# Mutating an antibody against the helices of ribosomal protein uL29

A phenylalanine, sitting among lysines with a second phenylalanine one helical turn away, was the most distinctive residue of this site. The target was large ribosomal subunit protein uL29 from Streptococcus gordonii, and the binder was an antibody Fv.

Target sequence: MKLNEVKEFVKELRGLSQEELAKRENELKKELFELRFQAAAGQLEQTARLKEVKKQIARIKTVQSEVK

Starting antibody: VH: EVQLVQSGGGLVKPGGSLRLSCAASGIIEDVIGSSWVRQAPGKGLEWVSVISPSGNTAYADSVKGRFTISRDNSKNTLYLQMNSLRAEDTAVYYCARIVLMPNLVPAFAYWGQGTLVTVSS VL: DIQMTQSPSSLSASVGDRVTITCRASQSIGNDLNWYQQKPGKAPKLLIYAASNLQSGVPSRFSGSGSETEFTLTISSLHPDDFATYYCQQSDSAPYFTFGQGTKVEIK

Computed backbone of the complex, before any changes:
């Protein structure tokens, strides 16, 4: 994900409620585990997506910690 | 509370086959895998196999090529087809559901009651 | 393959004793370690997830600590109900999983 896409993603997250942030985190966690299955079966051709999902989860946790 | 109810165990001769079943009484949130774990008499727990919600599978080396994990989502039921059984496959077989815990750690949070499989002449 | 080695293999202790069980991983697993309790004739039950977090309904006398390669399960004051075998289990290599060989706790 390019730098300007990261900035837009984080901006979008800051517009979400804590409930919506939790939902989005959960969806990414499930995707992360499915990617690990694909990698183990030799089916994952894009390891970059695995790394990107981990980064997106970390960004959501950062925004969650900014609770006002 | 969701229950996992197992069936299909028994006595079988070496080289034989057996199919285990594990039905869930309801929906479990945040499940990332359905799994079989076995325990030989007097021994510890040994992970056997897992299937993801999308149908991807993984197997322990000791059973690869002989055991097949599958499921029927319309019945909330997990299966283990065991072929070419050997004496060392004798164990109590537990089904489990793996839940993604809050810290991104998969854990075996739900367990069936266990089903004994005995492979003997 | 990640090997999980528990010590001791068994122990005897009196009600009220502090009990410590260790689990060593053959490589670093971060905090991707869980603890289970199994009583004779019963299925395992999750006690602790992610090294140190108590599962709902688990008494506060249980605690977990450690990271990377060395982990500890502690029972601060042993109860008769704590007679069981305890297993550690790593999830770092998920969808592949490994259990420790178990530690049997006998109430003297």
């Amino acid at each position: 994900m390019k730098l300007n896409e990261v900035k837009e993603f984080v901006k979008e997250l800051r517009g979400l409620s804590q409930e919506e942030l939790a939902k989005r985190e959960n969806e990414l966690k499930k995707e992360l585990f499915e990617l690990r299955f694909q990698a183990a079966a030799g089916q994952l051709e894009q390891t970059a997506r695995l790394k990107e999902v981990k980064k997106q989860i970390a960004r959501i946790k950062t925004v969650q910690s900014e609770v006002k | 509370e969701v229950q996992l109810v197992q069936s299909g165990g028994g006595l079988v001769k070496p080289g034989g086959s057996l199919r285990l079943s594990c039905a869930a009484s309801g929906i479990i949130e945040d499940v990332i895998g359905s799994s079989w774990v076995r325990q030989a008499p007097g021994k510890g727990l040994e992970w056997v196999s897992v299937i993801s919600p999308s149908g991807n599978t993984a197997y322990a080396d000791s059973v690869k090529g002989r055991f097949t994990i599958s499921r029927d989502n319309s019945k909330n039921t997990l299966y283990l087809q065991m072929n070419s059984l050997r004496a060392e496959d004798t164990a109590v077989y537990y089904c489990a559901r793996i839940v993604l815990m809050p810290n991104l750690v998969p854990a075996f949070a739900y367990w069936g009651q266990g089903t004994l499989v005995t492979v003997s002449s | 393959d990640i090997q999980m080695t528990q010590s001791p293999s068994s122990l005897s202790a009196s009600v009220g004793d502090r009990v410590t069980i260790t689990c060593r991983a053959s490589q670093s697993i971060g905090n991707d370690l869980n603890w289970y309790q199994q009583k004779p004739g019963k299925a395992p039950k999750l006690l602790i997830y992610a090294a140190s977090n108590l599962q709902s309904g688990v008494p506060s006398r249980f605690s977990g600590s450690g990271s990377e390669t060395e982990f500890t399960l502690t029972i601060s004051s042993l109860h008769p109900d704590d007679f069981a075998t305890y297993y550690c289990q790593q999830s770092d290599s998920a969808p592949y999983f490994t259990f420790g060989q178990g530690t049997k706790v006998e109430i003297k």

All structures and binding effects here, however plausible, were computed and not measured. HC and LC mark the antibody's heavy and light chains, each numbered sequentially, and residues without a prefix are the target's. Each round was compared with the parent sequence, the best design up to that point.

## Round 1: HC S52R

HC S52, in CDR-H2, hydrogen-bonded to E34 and lay against F37. Taken on its own, HC S52R appeared to strongly disfavor predicted binding. The variant could not be placed reliably on the target. Arginine could in principle pair with E34, but it was probably too long for the space serine occupied.

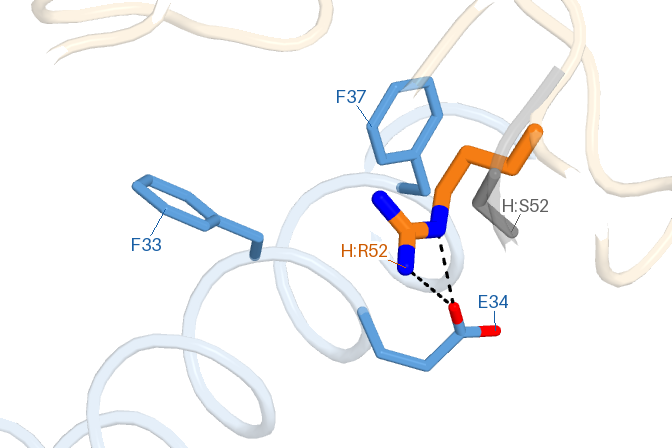
HC S52R near F33, E34 and F37, with the old side chain in gray, the new one in orange and target residues in blue. Each close-up shows one of several predicted models, with close polar atoms joined by dashes; the text goes by what most predictions agree on, which may be fewer bonds.

## Round 2: LC P95W

LC P95, in CDR-L3, rested against R36, F37 and A40. According to the structural model, LC P95W decreased binding to the target. No trustworthy arrangement of the complex emerged, perhaps because the indole was too bulky to fit against the helix.

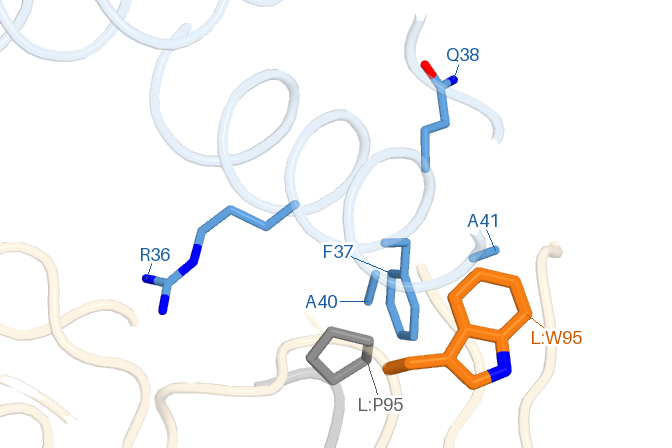
LC P95W with target residues R36, F37, Q38, A40 and A41.

## Round 3: HC G33A

HC G33, in CDR-H1, only grazed the target's F33. In the HC G33A variant, the predicted interaction with the target was strengthened, and this became the parent sequence. The new methyl group met the F33 ring, plausibly filling a small gap.

Nearby, HC I32 reached K29, HC P53 reached K30, and HC L100 gained a backbone hydrogen bond with K29. Contacts from HC V50 to F37 and from LC Y96 to A40 were lost.

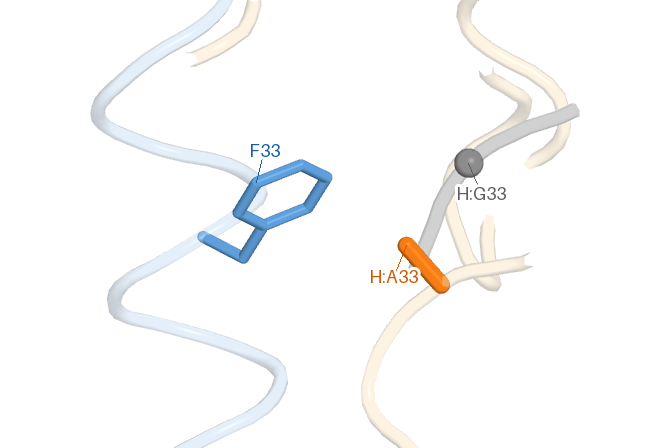
HC G33A beside the target's F33.

## Round 4: LC S91D

LC S91, in CDR-L3, made a backbone hydrogen bond with R36. With LC S91D, binding to the target dropped, per the model. The aspartate formed no salt bridge and merely brushed R36, while HC I32 lost K29 and K30. Gains elsewhere, including HC V50 against F37, apparently did not compensate. A nearby opposite charge was no guarantee of an ion pair.

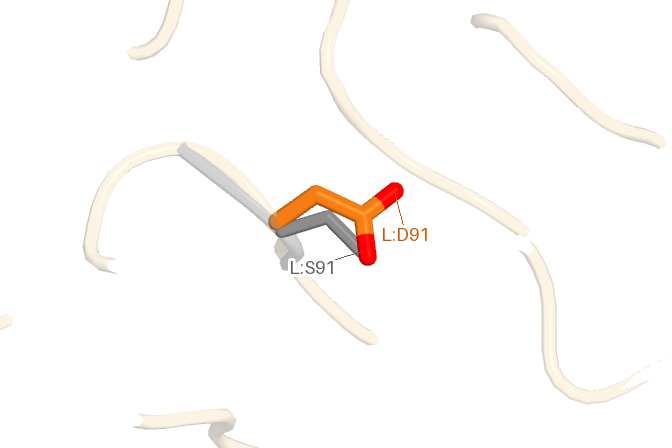
LC S91D, with the old binder laid onto the new pose and no target residue close enough to draw.

## Round 5: HC P102D + LC P95I

HC P102, in CDR-H3, was in marginal contact with K61, and LC P95 lay against R36, F37 and A40. Taken together, HC P102D + LC P95I appeared to favor binding in the prediction, and both were carried forward. HC D102 formed a salt bridge with K61, while LC I95 covered F33, F37 and A40. Each made chemical sense, a carboxylate by a lysine and an aliphatic group on a nonpolar patch, but this round alone could not apportion the credit.

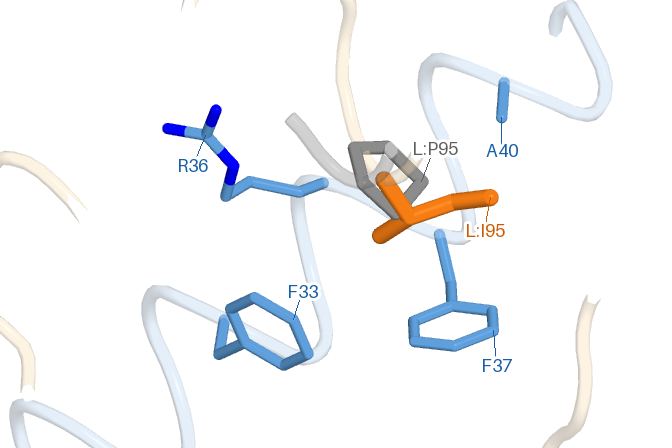
LC P95I with target residues F33, R36, F37 and A40.

## Round 6: HC S52K

HC S52 now touched both F33 and F37 and still hydrogen-bonded to E34. According to the structural model, HC S52K sharply decreased binding. As with arginine, the complex could not be modelled with confidence. Both results suggested that fitting beside the rings mattered more here than complementing the charge of E34.

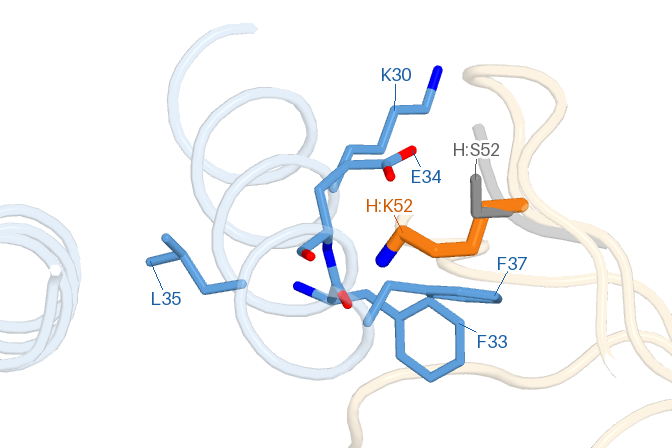
HC S52K, with the variant laid onto the earlier design's pose, near K30, F33, E34, L35 and F37.

## Round 7: HC T57V

HC T57, in CDR-H2, just skimmed F37. In the HC T57V variant, the predicted interaction was preserved, and the parent sequence was kept. Valine was equally peripheral, so exchanging a hydroxyl for a methyl probably changed little that the target could sense.

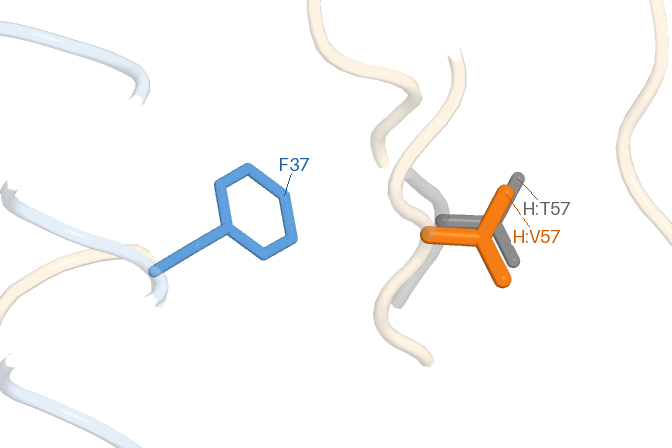
HC T57V beside F37.

## Round 8: HC D102L + HC L104R

HC D102 held the salt bridge with K61, and HC L104 nestled against L32, K54 and I57. With HC D102L + HC L104R, modelled binding dropped steeply. HC L102 found no stable partner, and HC R104 gave up the leucine's packing, showing only a backbone hydrogen bond with R36. The pair removed an ion pair and brought positive charge to a lysine-rich surface, and either could have been costly.

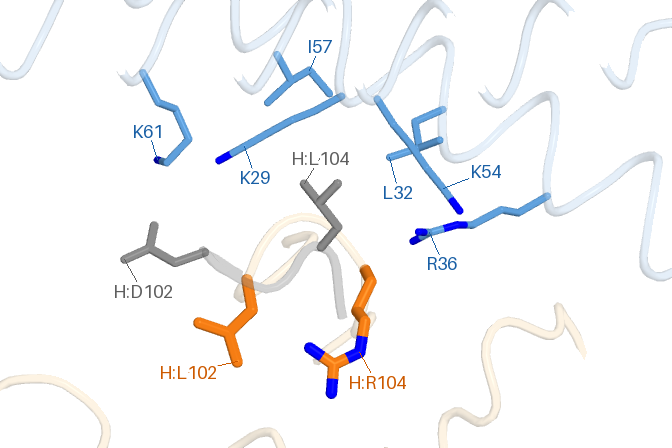
HC D102L + HC L104R with K29, L32, R36, K54, I57 and K61.

## Round 9: LC I95P

LC I95 lay across F33, F37 and A40. Taken on its own, the reversion LC I95P appeared to be binding-neutral in the model, so isoleucine stayed. Proline resumed its contacts with R36, F37 and A40, and LC D92 gained a backbone hydrogen bond with R36. Because this variant retained HC D102, it pointed to the aspartate as the main source of the gain in round 5.

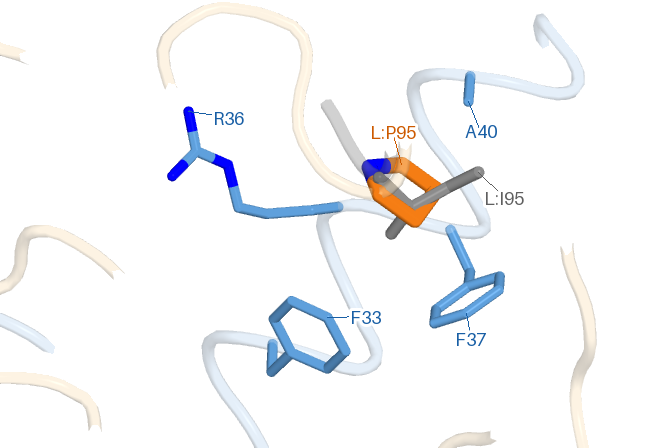
LC I95P with F33, R36, F37 and A40.

## Round 10: HC I32V

HC I32, in CDR-H1, sat against K29, K30 and F33. According to the structural model, HC I32V increased binding to the target, and it entered the parent sequence. Valine kept the same partners. HC S54 gained packing against E34, while HC V50 lost F33 and HC P53 lost E34. The shorter side chain may have let the loops settle better, but the contacts offered no clear explanation.

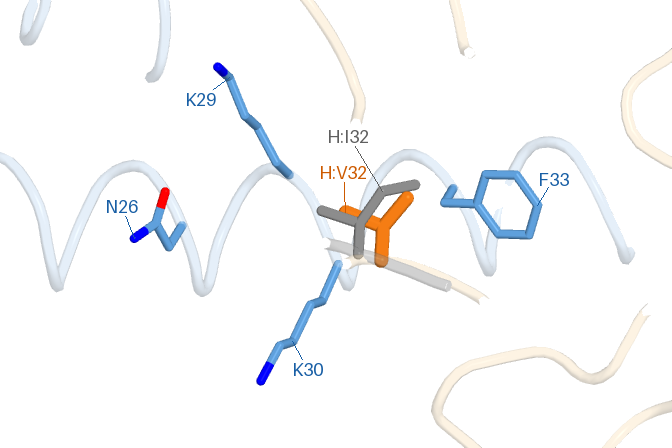
HC I32V with N26, K29, K30 and F33.

## Round 11: HC L100Y

HC L100, in CDR-H3, leaned on K29 and L32 and made a backbone hydrogen bond with K29. In the HC L100Y variant, the predicted interaction was weakened. Tyrosine kept those contacts and added F33, but its neighbors rearranged: among other shifts, HC A58 lost F37 and HC L104 lost a backbone hydrogen bond with R36. The larger ring may have disturbed the surrounding fit.

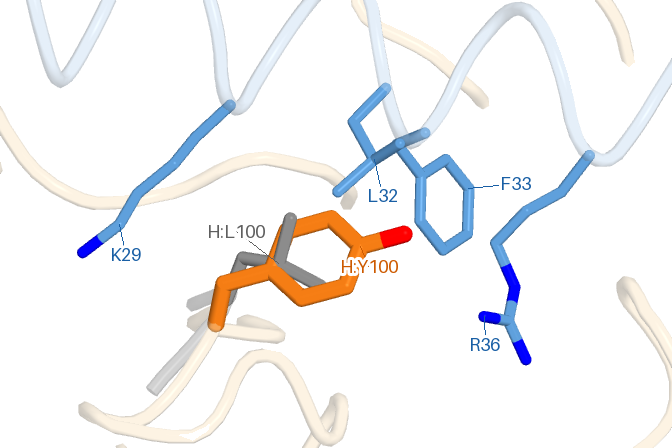
HC L100Y with K29, L32, F33 and R36.

## Round 12: HC P53A + HC A58L

In CDR-H2, HC P53 contacted K30 and F33, and HC A58 contacted F37. With HC P53A + HC A58L, binding dropped, per the model. HC A53 traded the proline's packing for a backbone hydrogen bond with E34, HC L58 still met F37, and LC I95 picked up F33. Lost packing, a looser loop or crowding by leucine could each have contributed, and the two mutations were not separated.

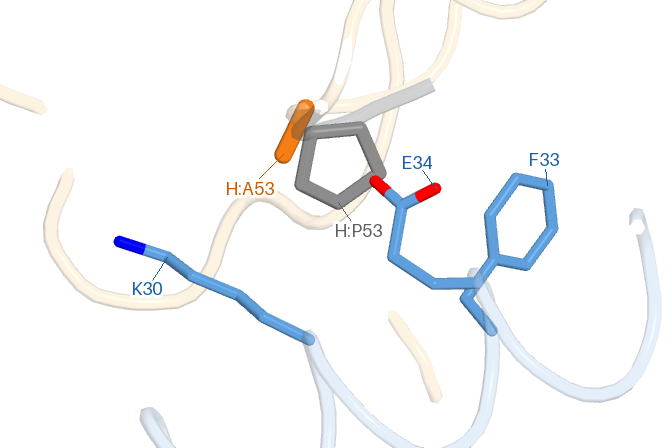
HC P53A with K30, F33 and E34.

## Round 13: HC L100D

The parent's HC L100 again offered its packing against K29 and L32 and its backbone bond with K29. Taken on its own, HC L100D appeared to strongly disfavor predicted binding. Aspartate kept the K29 contacts but formed no salt bridge and lost L32. Together with the tyrosine result, this suggested a position suited to a nonpolar side chain of about leucine's size.

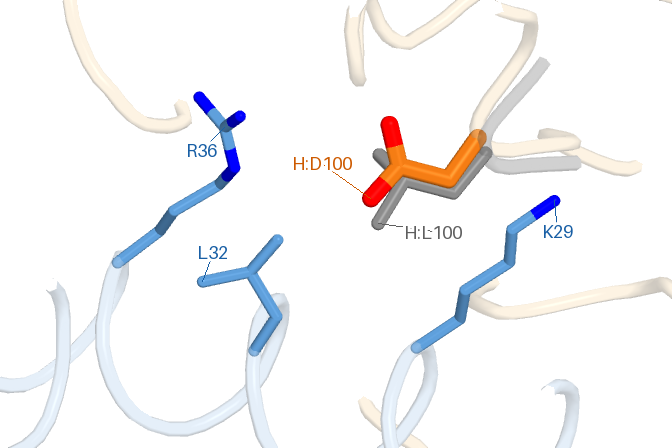
HC L100D with K29, L32 and R36.

## Round 14: HC V50T

HC V50, in CDR-H2, lay at the fringe of F33 and F37. According to the structural model, HC V50T left binding essentially unaffected, and it was not adopted. Threonine and HC I98 both came into contact with F33, without evident benefit. Its valine-like shape probably made threonine easy to accommodate.

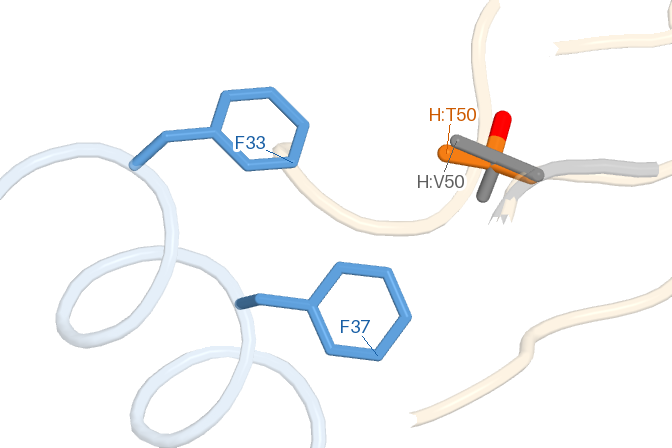
HC V50T with F33 and F37.

## Round 15: HC V50L

HC V50 still made only glancing contact with the phenylalanines. In the HC V50L variant, the predicted interaction was preserved, and valine was retained. Leucine reached both F33 and F37, so this position seemed tolerant of modest changes, with extra contact bringing no clear reward.

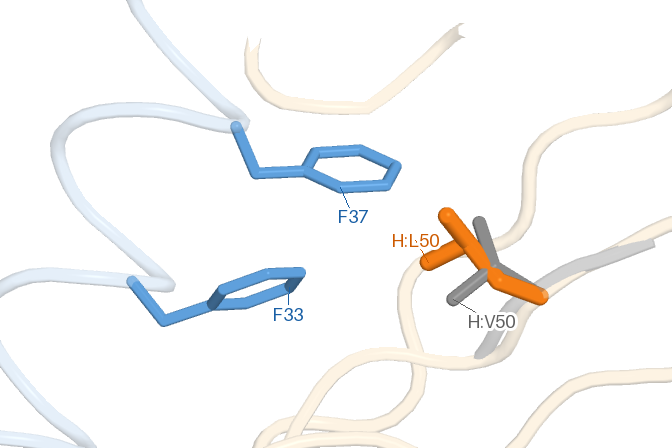
HC V50L with F33 and F37.

## The resulting design

The best design was the parent sequence established in round 10, carrying HC I32V + HC G33A + HC P102D + LC P95I. Its interface was modelled with confidence, and it was predicted to bind far better than the starting antibody.

Final sequence: VH: EVQLVQSGGGLVKPGGSLRLSCAASGIIEDVVASSWVRQAPGKGLEWVSVISPSGNTAYADSVKGRFTISRDNSKNTLYLQMNSLRAEDTAVYYCARIVLMDNLVPAFAYWGQGTLVTVSS VL: DIQMTQSPSSLSASVGDRVTITCRASQSIGNDLNWYQQKPGKAPKLLIYAASNLQSGVPSRFSGSGSETEFTLTISSLHPDDFATYYCQQSDSAIYFTFGQGTKVEIK

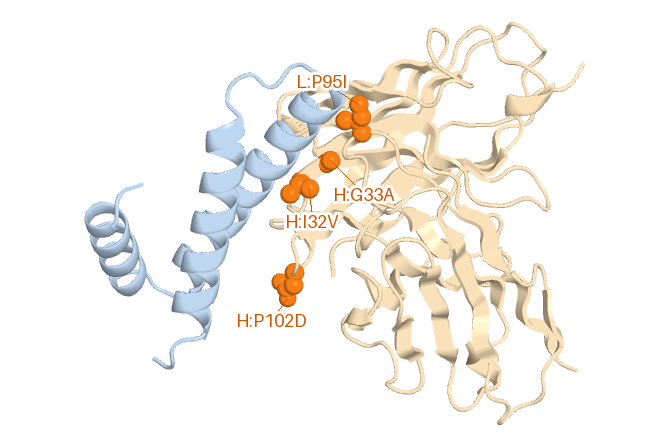
The whole final complex, with the target in pale blue, the binder in pale orange and side chains that differ from the start as orange spheres.

## What the predictions favored

The predictions favored compact side chains around F33 and F37. HC V32, HC A33, HC P53 and HC P106 surrounded F33, while HC A58 and either isoleucine or proline at LC 95 met F37. HC S52 touched both rings and, with HC S54 and HC N56, hydrogen-bonded to E34.

In CDR-H3, the models favored leucine at HC 100 against K29 and L32, and aspartate at HC 102 opposite K61. HC L104 covered L32 and I57, though it was never mutated alone. HC 50 and HC 57 tolerated conservative changes.

The predictions argued against long basic residues at HC 52, tryptophan at LC 95, tyrosine at HC 100, and aspartate at HC 100 or LC 91. Although the site was rich in basic residues, an added acid appeared to help only where it actually formed a salt bridge.